The surface that the binder covered on its target, a DUF4332 domain-containing protein from an unclassified Methanobacterium, was built from loops and the helices that followed them. One loop presented a lysine and a tryptophan side by side, while a nearby helix began with polar and acidic residues and continued into a nonpolar face. The binder was a nanobody of 121 residues.

Target sequence: MSRNKKEPIDKLNNIGIKNTLHLFNRVKTPDDRNEVASETGLSNDEIMRLTKFCDLSRVKWMGPIFARLFLESKADTVEKLSESNPEILYEKLVEINNSKGYTKAKFVENDVRLCVNIAKMVPNVIKY

Starting nanobody: QVQLVESGGRLVQTGGSLRLSCAASGDTLSNYDTGWFRQAPGKEREFVAAIDEDGDSTYYADSVAGRFTISRDNAKNTVALQMNSLKPEDTAIYYCAAGRGFPFDDGDSYWGQGTQVTVSS

The predicted pose of the binder on its target:
Amino acid sequence: MSRNKKEPIDKLNNIGIKNTLHLFNRVKTPDDRNEVASETGLSNDEIMRLTKFCDLSRVKWMGPIFARLFLESKADTVEKLSESNPEILYEKLVEINNSKGYTKAKFVENDVRLCVNIAKMVPNVIKY
Amino acid sequence: QVQLVESGGRLVQTGGSLRLSCAASGDTLSNYDTGWFRQAPGKEREFVAAIDEDGDSTYYADSVAGRFTISRDNAKNTVALQMNSLKPEDTAIYYCAAGRGFPFDDGDSYWGQGTQVTVSS
């Protein structure tokens, strides 16, 4: 029978990547990401998504649910998030959440504005 | 799970000062980021200030920066908001919140019931 979709976690663990900090330290540049892809056999798209999640996770006050919502939008890196219009981005995140159901919690435009403003203070240390 | 109770809200004059306190029970606040939010009648809830679990980082909304100070007291399991140079637009119900991602994760965010601050002209 076919295996479930847990293989990316196992492949990362096999090379010593067991948490977000480990992953962050291995994906900072295109060369780093190519090396991780070679070592794990993960696709470039999978590595890029993981990289963006690590990047967004550096926004101190933003939880993992909002990180997933941003990953589904055009504001999928800290730099892009910091440059976003909060009103327009809020409308898009509501649309995504209505479609995907990431959270039942009610969020407001000011919650998105908070994330945008905090992202402006986060150093852009990942080279895309 | 953590329970949060805010205190210290009252009527003050423009230019006055007030200290809010958020007391936690059921868990230690050092396991969470903690923040203050406020909501005025007819407006959306807005962020005021936050402090991380170890107290190394604080963050303030532009509207309160330089006037408000958030602080943590691990021995008392409390977070405080010192509010100086108060203005009528600071009038709101102030909420303490704790979690690992404000205010979006309904499974890991905890909110107090709020304390009313009213700033008279």

Every structure and binding effect described here was computed, not measured. Residues are numbered sequentially along each chain, without an antibody numbering scheme.

In the starting model, all three complementarity-determining regions (CDRs) met the target's Trp61: Asp33 from CDR1, Ala50, Asp52 and Tyr59 from CDR2, and Phe102 from CDR3. In the nanobody's framework, Glu44 lay against target Val108, Phe47 covered target Leu114, and Arg45 formed a salt bridge with target Asp111. Each candidate was made from and compared with the reference, the best design so far, which at first was this starting nanobody.

The first candidate combined Asp52 to Glu, Tyr59 to Leu and Gly101 to Asn, and the predicted verdict on binding was strongly unfavorable. Asp52 had formed a salt bridge with target Lys60, Tyr59 had spanned target Trp61, Leu114, Ile118 and Met121, and Gly101 in CDR3 had skirted the tryptophan's loop. The candidate could not be placed reliably, leaving no new contacts to interpret. Glutamate kept the charge on a longer arm, perhaps a poorer fit, but no one substitution could be blamed.

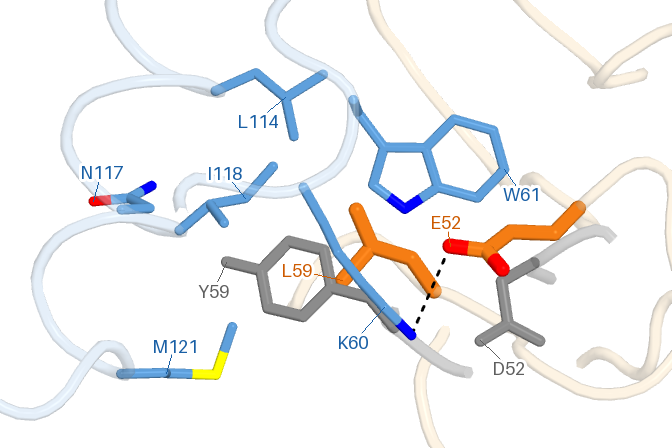
Tyr59 to Leu and Asp52 to Glu, with old side chains in gray, new ones in orange, and target residues including Lys60, Trp61 and Ile118 in blue. In every panel, a dashed line is a polar contact in that particular model; the discussion ignores those that don't recur across predictions.

Together, Asp52 to Val, Arg100 to Gly and Asp106 to Asn greatly weakened predicted binding. In CDR3, Arg100 had grazed target Gly63 and Pro64, and Asp106 had rested on target Ala105. No dependable complex emerged. Valine could not pair with target Lys60, and glycine may have loosened the loop, although these effects were not separated.

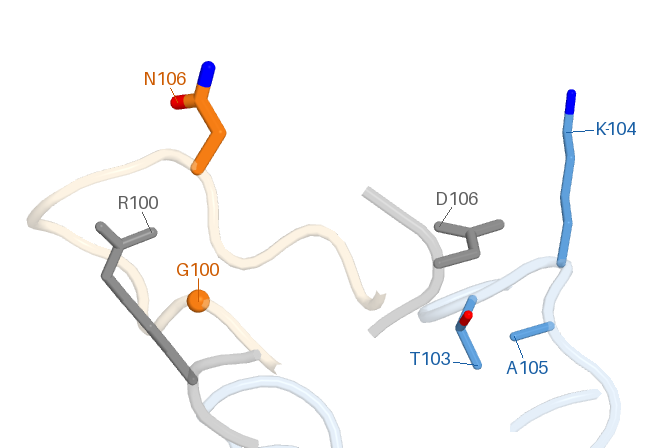
Asp106 to Asn and Arg100 to Gly, overlaid on the reference pose near target Thr103, Lys104 and Ala105.

The candidate carrying Ser57 to Arg, Phe102 to Leu and Phe104 to Asp was predicted to be a far worse binder than the reference. Phe102 had lain against target Trp61 and shared a backbone hydrogen bond with it. Ser57 in CDR2 had only brushed target Lys60 and Trp61, as Phe104 in CDR3 had brushed target Phe66 and Ala105. The new arrangement was uncertain; losing aromatic rings or bringing a positive charge toward the lysine could each have contributed.

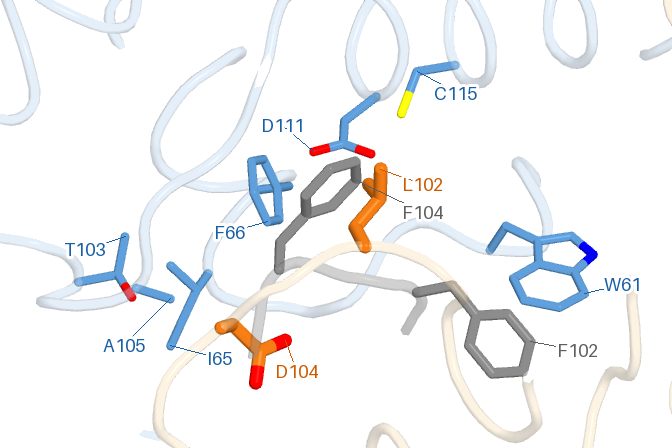
Phe102 to Leu and Phe104 to Asp, with target Trp61, Phe66 and Ala105.

With Ala50 to Tyr, Ile51 to Lys and Phe104 to Val, the nanobody was expected to grip the target much less tightly. The small Ala50 had sat directly against target Trp61, with Ile51 at the margin. A tyrosine there may have crowded the indole ring, but the candidate had no trustworthy placement in which to check this.

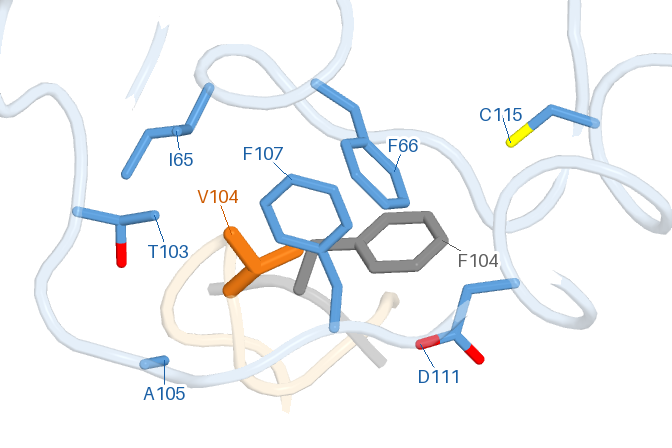
Phe104 to Val among target Ile65, Phe66, Phe107 and Cys115.

For Pro103 to Arg alone, the computed verdict was strongly unfavorable. This CDR3 proline had leaned on target Asp111. Although arginine offered a complementary charge, no well-defined complex resulted, suggesting that an acidic neighbor was not enough to make the site suit a long, basic side chain.

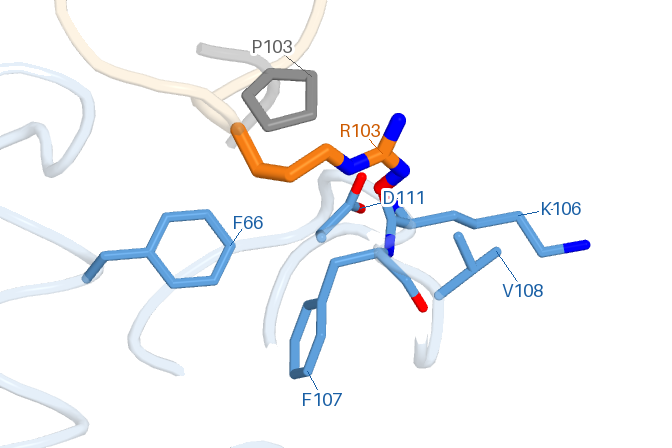
Pro103 to Arg beside target Phe107, Val108 and Asp111.

Pro103 to Ser sharply weakened modelled binding. Serine replaced the nonpolar ring beside target Asp111 with a small polar group, and the nanobody's position became uncertain. Excess bulk was therefore unlikely to be the common cause at this position.

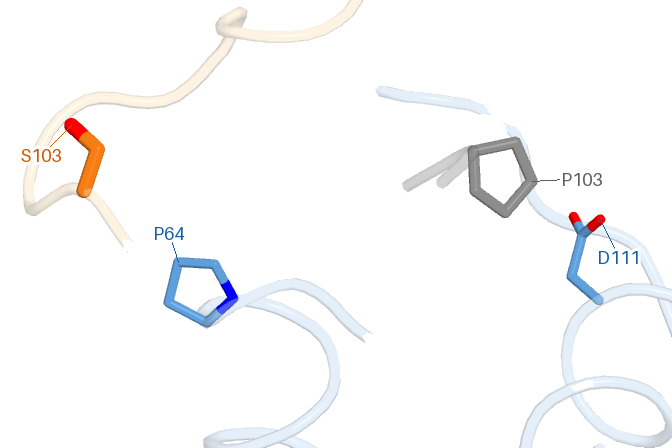
Pro103 to Ser, overlaid on the reference pose with target Pro64 and Asp111.

The Pro103 to Glu candidate was a much poorer predicted binder than the reference. Its contacts could not be assigned. Repulsion from target Asp111 was plausible, but basic, neutral and acidic replacements had now fared alike, pointing to a shared cost such as lost nonpolar surface.

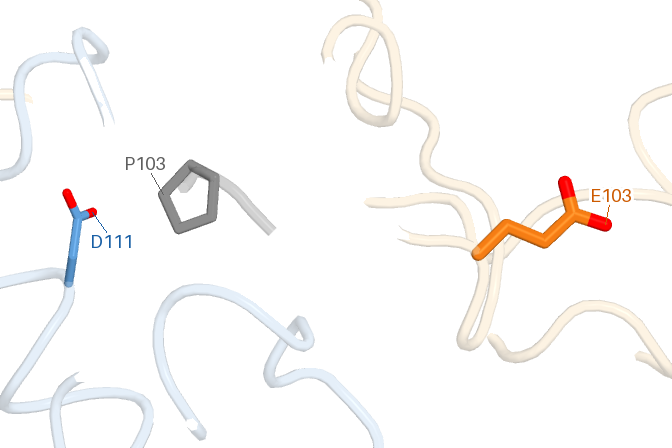
Pro103 to Glu, superimposed on the reference pose next to target Asp111.

The Asp105 to Lys form was predicted to hold the target far less tightly. Asp105 in CDR3 had touched target Ile65, and the lysine version found no settled orientation. A contact with an uncharged side chain did not explain so large a response to charge reversal.

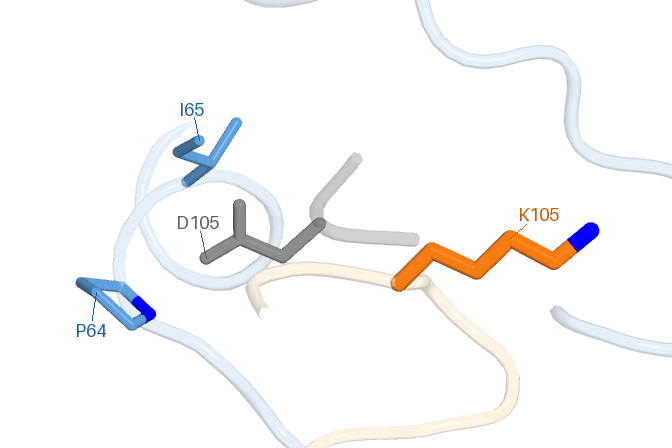
Asp105 to Lys near target Pro64 and Ile65.

For Glu53 to Ala, Tyr59 to Trp and Pro103 to Leu together, the binding prediction was highly unfavorable. Glu53 in CDR2 had made no lasting contact, whereas Tyr59 and Pro103 had both met the target's helix. The model offered no credible replacement contacts. Tryptophan may have been too large at position 59, and the combination prevented any separate judgment of leucine at 103.

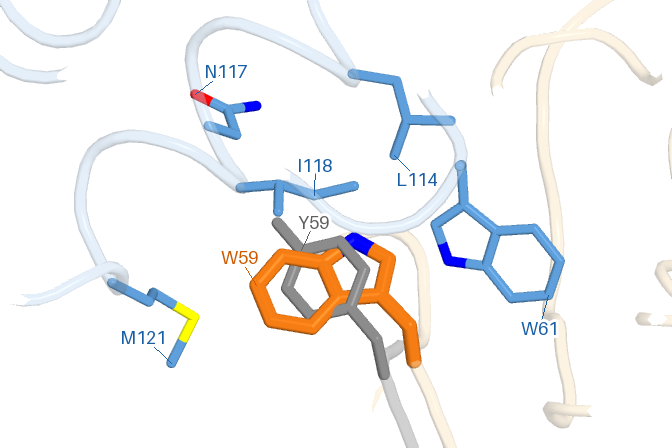
Tyr59 to Trp facing target Trp61, Leu114, Ile118 and Met121.

Combining Ile51 to Leu, Tyr59 to Phe and Phe104 to Gly greatly reduced expected binding. The CDR2 substitutions, near target Trp61, were chemically conservative, while glycine removed an entire side chain from CDR3 and freed its backbone. That made it a reasonable suspect, though an unproven one, since the bound geometry was unresolved.

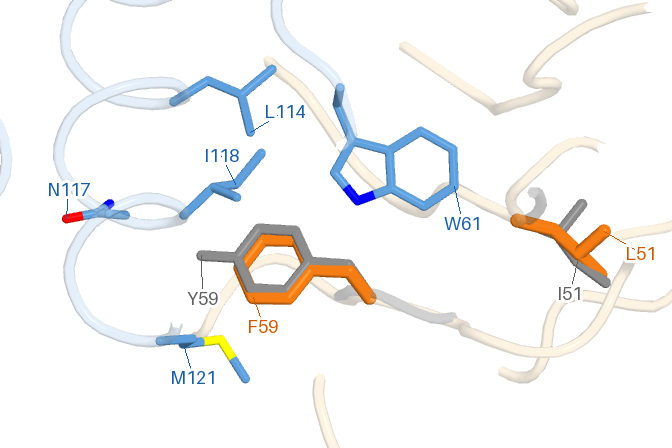
Tyr59 to Phe and Ile51 to Leu, overlaid on the reference pose with target Trp61, Ile118 and Met121.

With Phe104 to Thr alone, the nanobody was computed to be a far worse binder than the reference. The ring had made only glancing contact with target Phe66 and Ala105, yet without it no reliable complex was obtained. Phe104 apparently mattered more than those contacts implied, perhaps by supporting CDR3 or shielding nonpolar surface. Its replacement could likewise have burdened the aspartate, valine and glycine candidates.

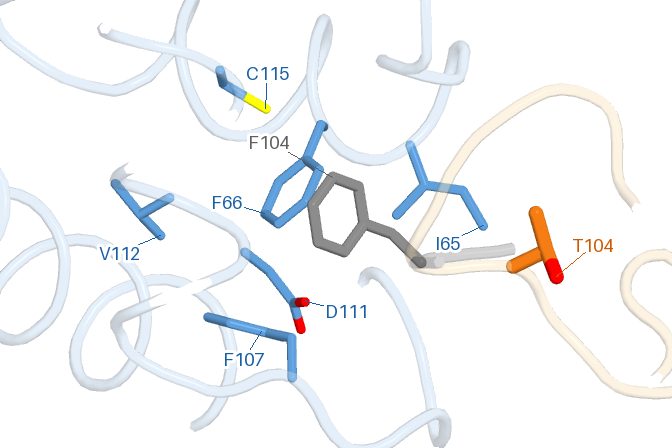
Phe104 to Thr among target Phe66, Phe107, Asp111 and Cys115.

The form bearing Asp33 to Ala, Arg100 to Val and Asp105 to Ser had a much looser predicted grip. Asp33 had flanked target Trp61, while Arg100 and Asp105 had lain along the target's stretch from Gly63 to Ile65. Each substitution removed a charge and shortened a side chain, but with the docking uncertain their effects could not be told apart.

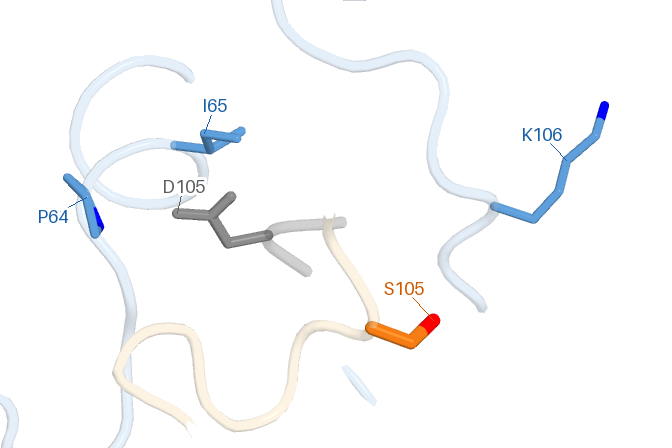
Asp105 to Ser, superimposed on the reference pose near target Pro64, Ile65 and Lys106.

On Asp33 to Leu, Phe102 to Trp and Asp105 to Tyr, the modelled verdict was strongly unfavorable. Positions 33 and 102 had both bordered target Trp61, so enlarging them together may have left it too little room, while tyrosine added bulk near target Ile65. No convincing structure was available to confirm any crowding.

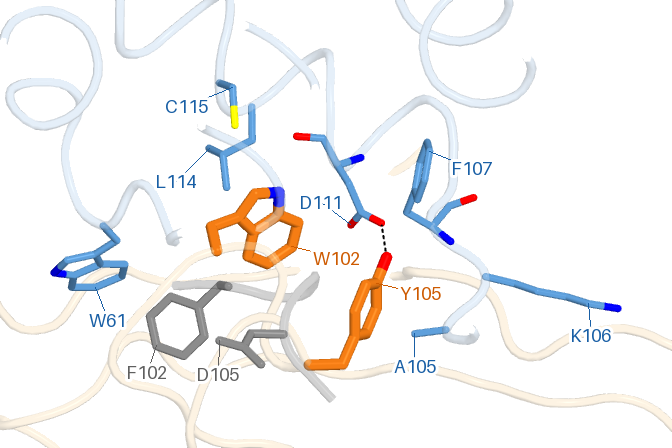
Phe102 to Trp and Asp105 to Tyr, with target Trp61, Ala105, Phe107 and Leu114.

Asp106 to Leu weakened predicted binding. Here the complex remained interpretable: leucine kept the contact with target Ala105 and reached target Phe107, and the nanobody's Asp105 gained a contact with target Gly63. These additions did not explain the decline. The aspartate may have been better suited to a partly solvated position. The starting nanobody remained the reference, with no substitution yet retained.

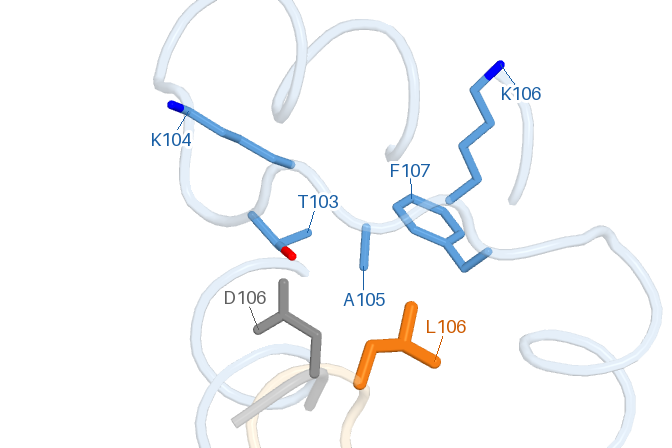
Asp106 to Leu beside the target segment from Thr103 to Phe107.

The candidate with Tyr59 to Ile, Phe104 to Asp and Asp105 to Glu was expected to bind far more poorly than the reference. It altered both the CDR2 contact with the target's helix and the CDR3 edge near target Ile65 and Phe66, and could not be positioned with confidence. Given the threonine result, losing Phe104 might have been enough.

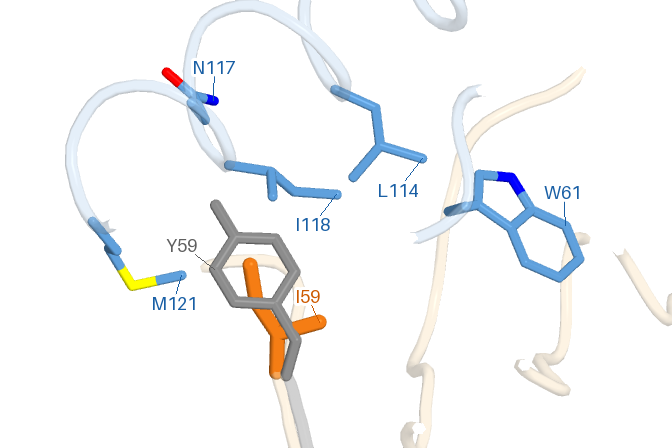
Tyr59 to Ile opposite target Trp61, Leu114, Ile118 and Met121.

With Asp33 to Pro, Gly101 to Asn and Pro103 to Ile, the nanobody was predicted to grip the target more tightly. Pro33 preserved the contact with target Trp61, and Asn101 settled against target Met62 and Gly63, which glycine had only skimmed. Where Pro103 had met just Asp111 on the target, Ile103 also reached its Trp61, Met62, Leu114 and Cys115, and formed a backbone-to-backbone hydrogen bond with Trp61. Elsewhere, the nanobody's Glu44 gained a hydrogen bond to the backbone of target Asn110, and its Asp105 left target Ile65.

Replacing proline supplied a backbone NH able to donate a hydrogen bond. Arginine, serine and glutamate had supplied one too, so any benefit probably also required a fitting nonpolar side chain. Leucine at 103 and Asn101 itself had each appeared in unfavorable combinations, however, and no single substitution could take the credit. All three were carried into the new reference.

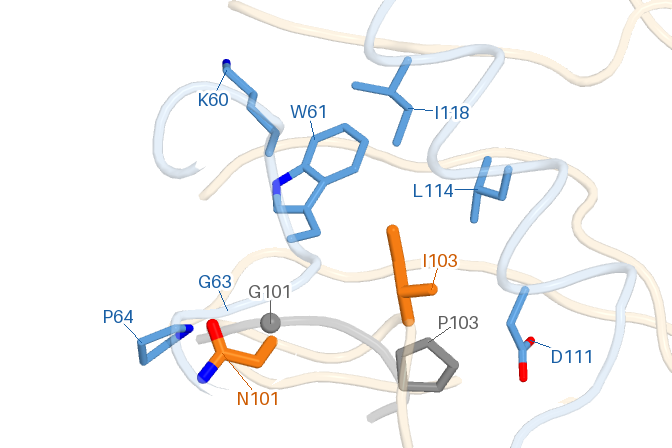
Pro103 to Ile and Gly101 to Asn, with target Trp61, Gly63, Asp111 and Leu114.

For Tyr59 to Leu, made alone on this reference, the predicted verdict was favorable. Leucine retained the contacts with target Trp61, Ile118 and Met121 but gave up target Leu114, and the nanobody's Ile103 lost touch with target Met62. The contacts alone thus did not explain the gain; a compact aliphatic group may have fitted the nonpolar helix face more comfortably. The substitution was kept. Its presence in the first candidate suggested that companion substitutions or a different background could mask a useful change.

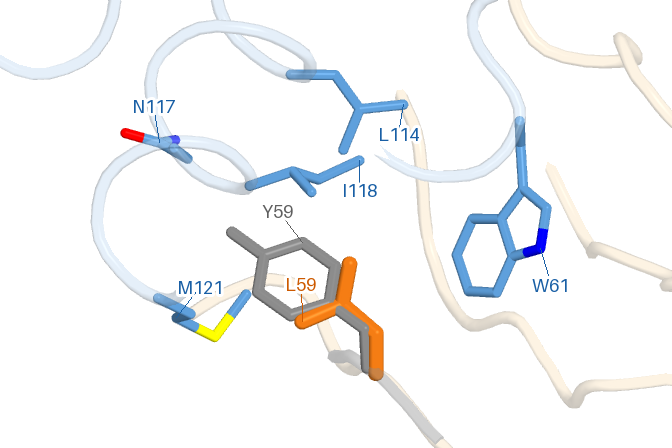
Tyr59 to Leu with target Trp61, Leu114, Ile118 and Met121.

The best design overall carried Asp33 to Pro, Tyr59 to Leu, Gly101 to Asn and Pro103 to Ile. It was predicted to bind far better than the starting nanobody, with a confidently modelled interface.

Final nanobody: QVQLVESGGRLVQTGGSLRLSCAASGDTLSNYPTGWFRQAPGKEREFVAAIDEDGDSTLYADSVAGRFTISRDNAKNTVALQMNSLKPEDTAIYYCAAGRNFIFDDGDSYWGQGTQVTVSS

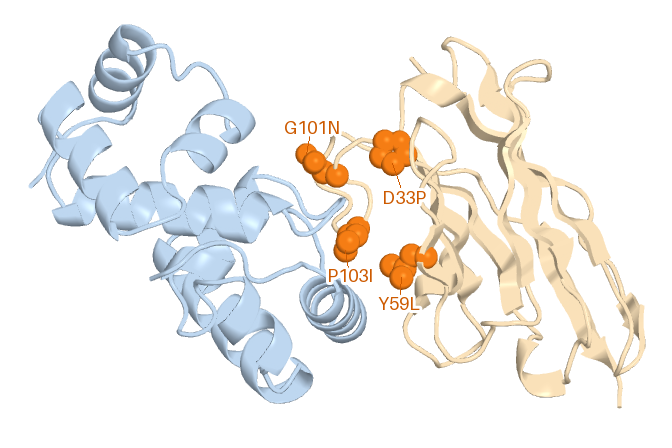
The whole final complex, with the target in pale blue, the nanobody in pale orange, and side chains that differ from the start as orange spheres.

The predictions favored a binder that surrounded target Trp61 with nonpolar groups, here Pro33, a small Ala50, Leu59, Phe102 and Ile103, and secured its backbone with hydrogen bonds from positions 102 and 103, while Asn101 lay against target Gly63. They also favored keeping the aromatic Phe104, which in the final model nestled among target Met62, Phe66, Phe107, Asp111 and Cys115. The framework contributed Phe37 and Phe47 against target Leu114, and the charged Glu44 and Arg45 at target Asn110 and Asp111. Target Lys60 ended with a hydrogen bond to the nanobody's Ser57, its original salt bridge no longer evident.

Single substitutions argued against polar or charged side chains at binder position 103, threonine at 104, lysine at 105 and leucine at 106. Larger aromatic residues around target Trp61 were disfavored too, though only in combinations. On this surface, the predictions appeared to reward well-fitted nonpolar side chains and paired backbones more than added bulk or additional contact alone.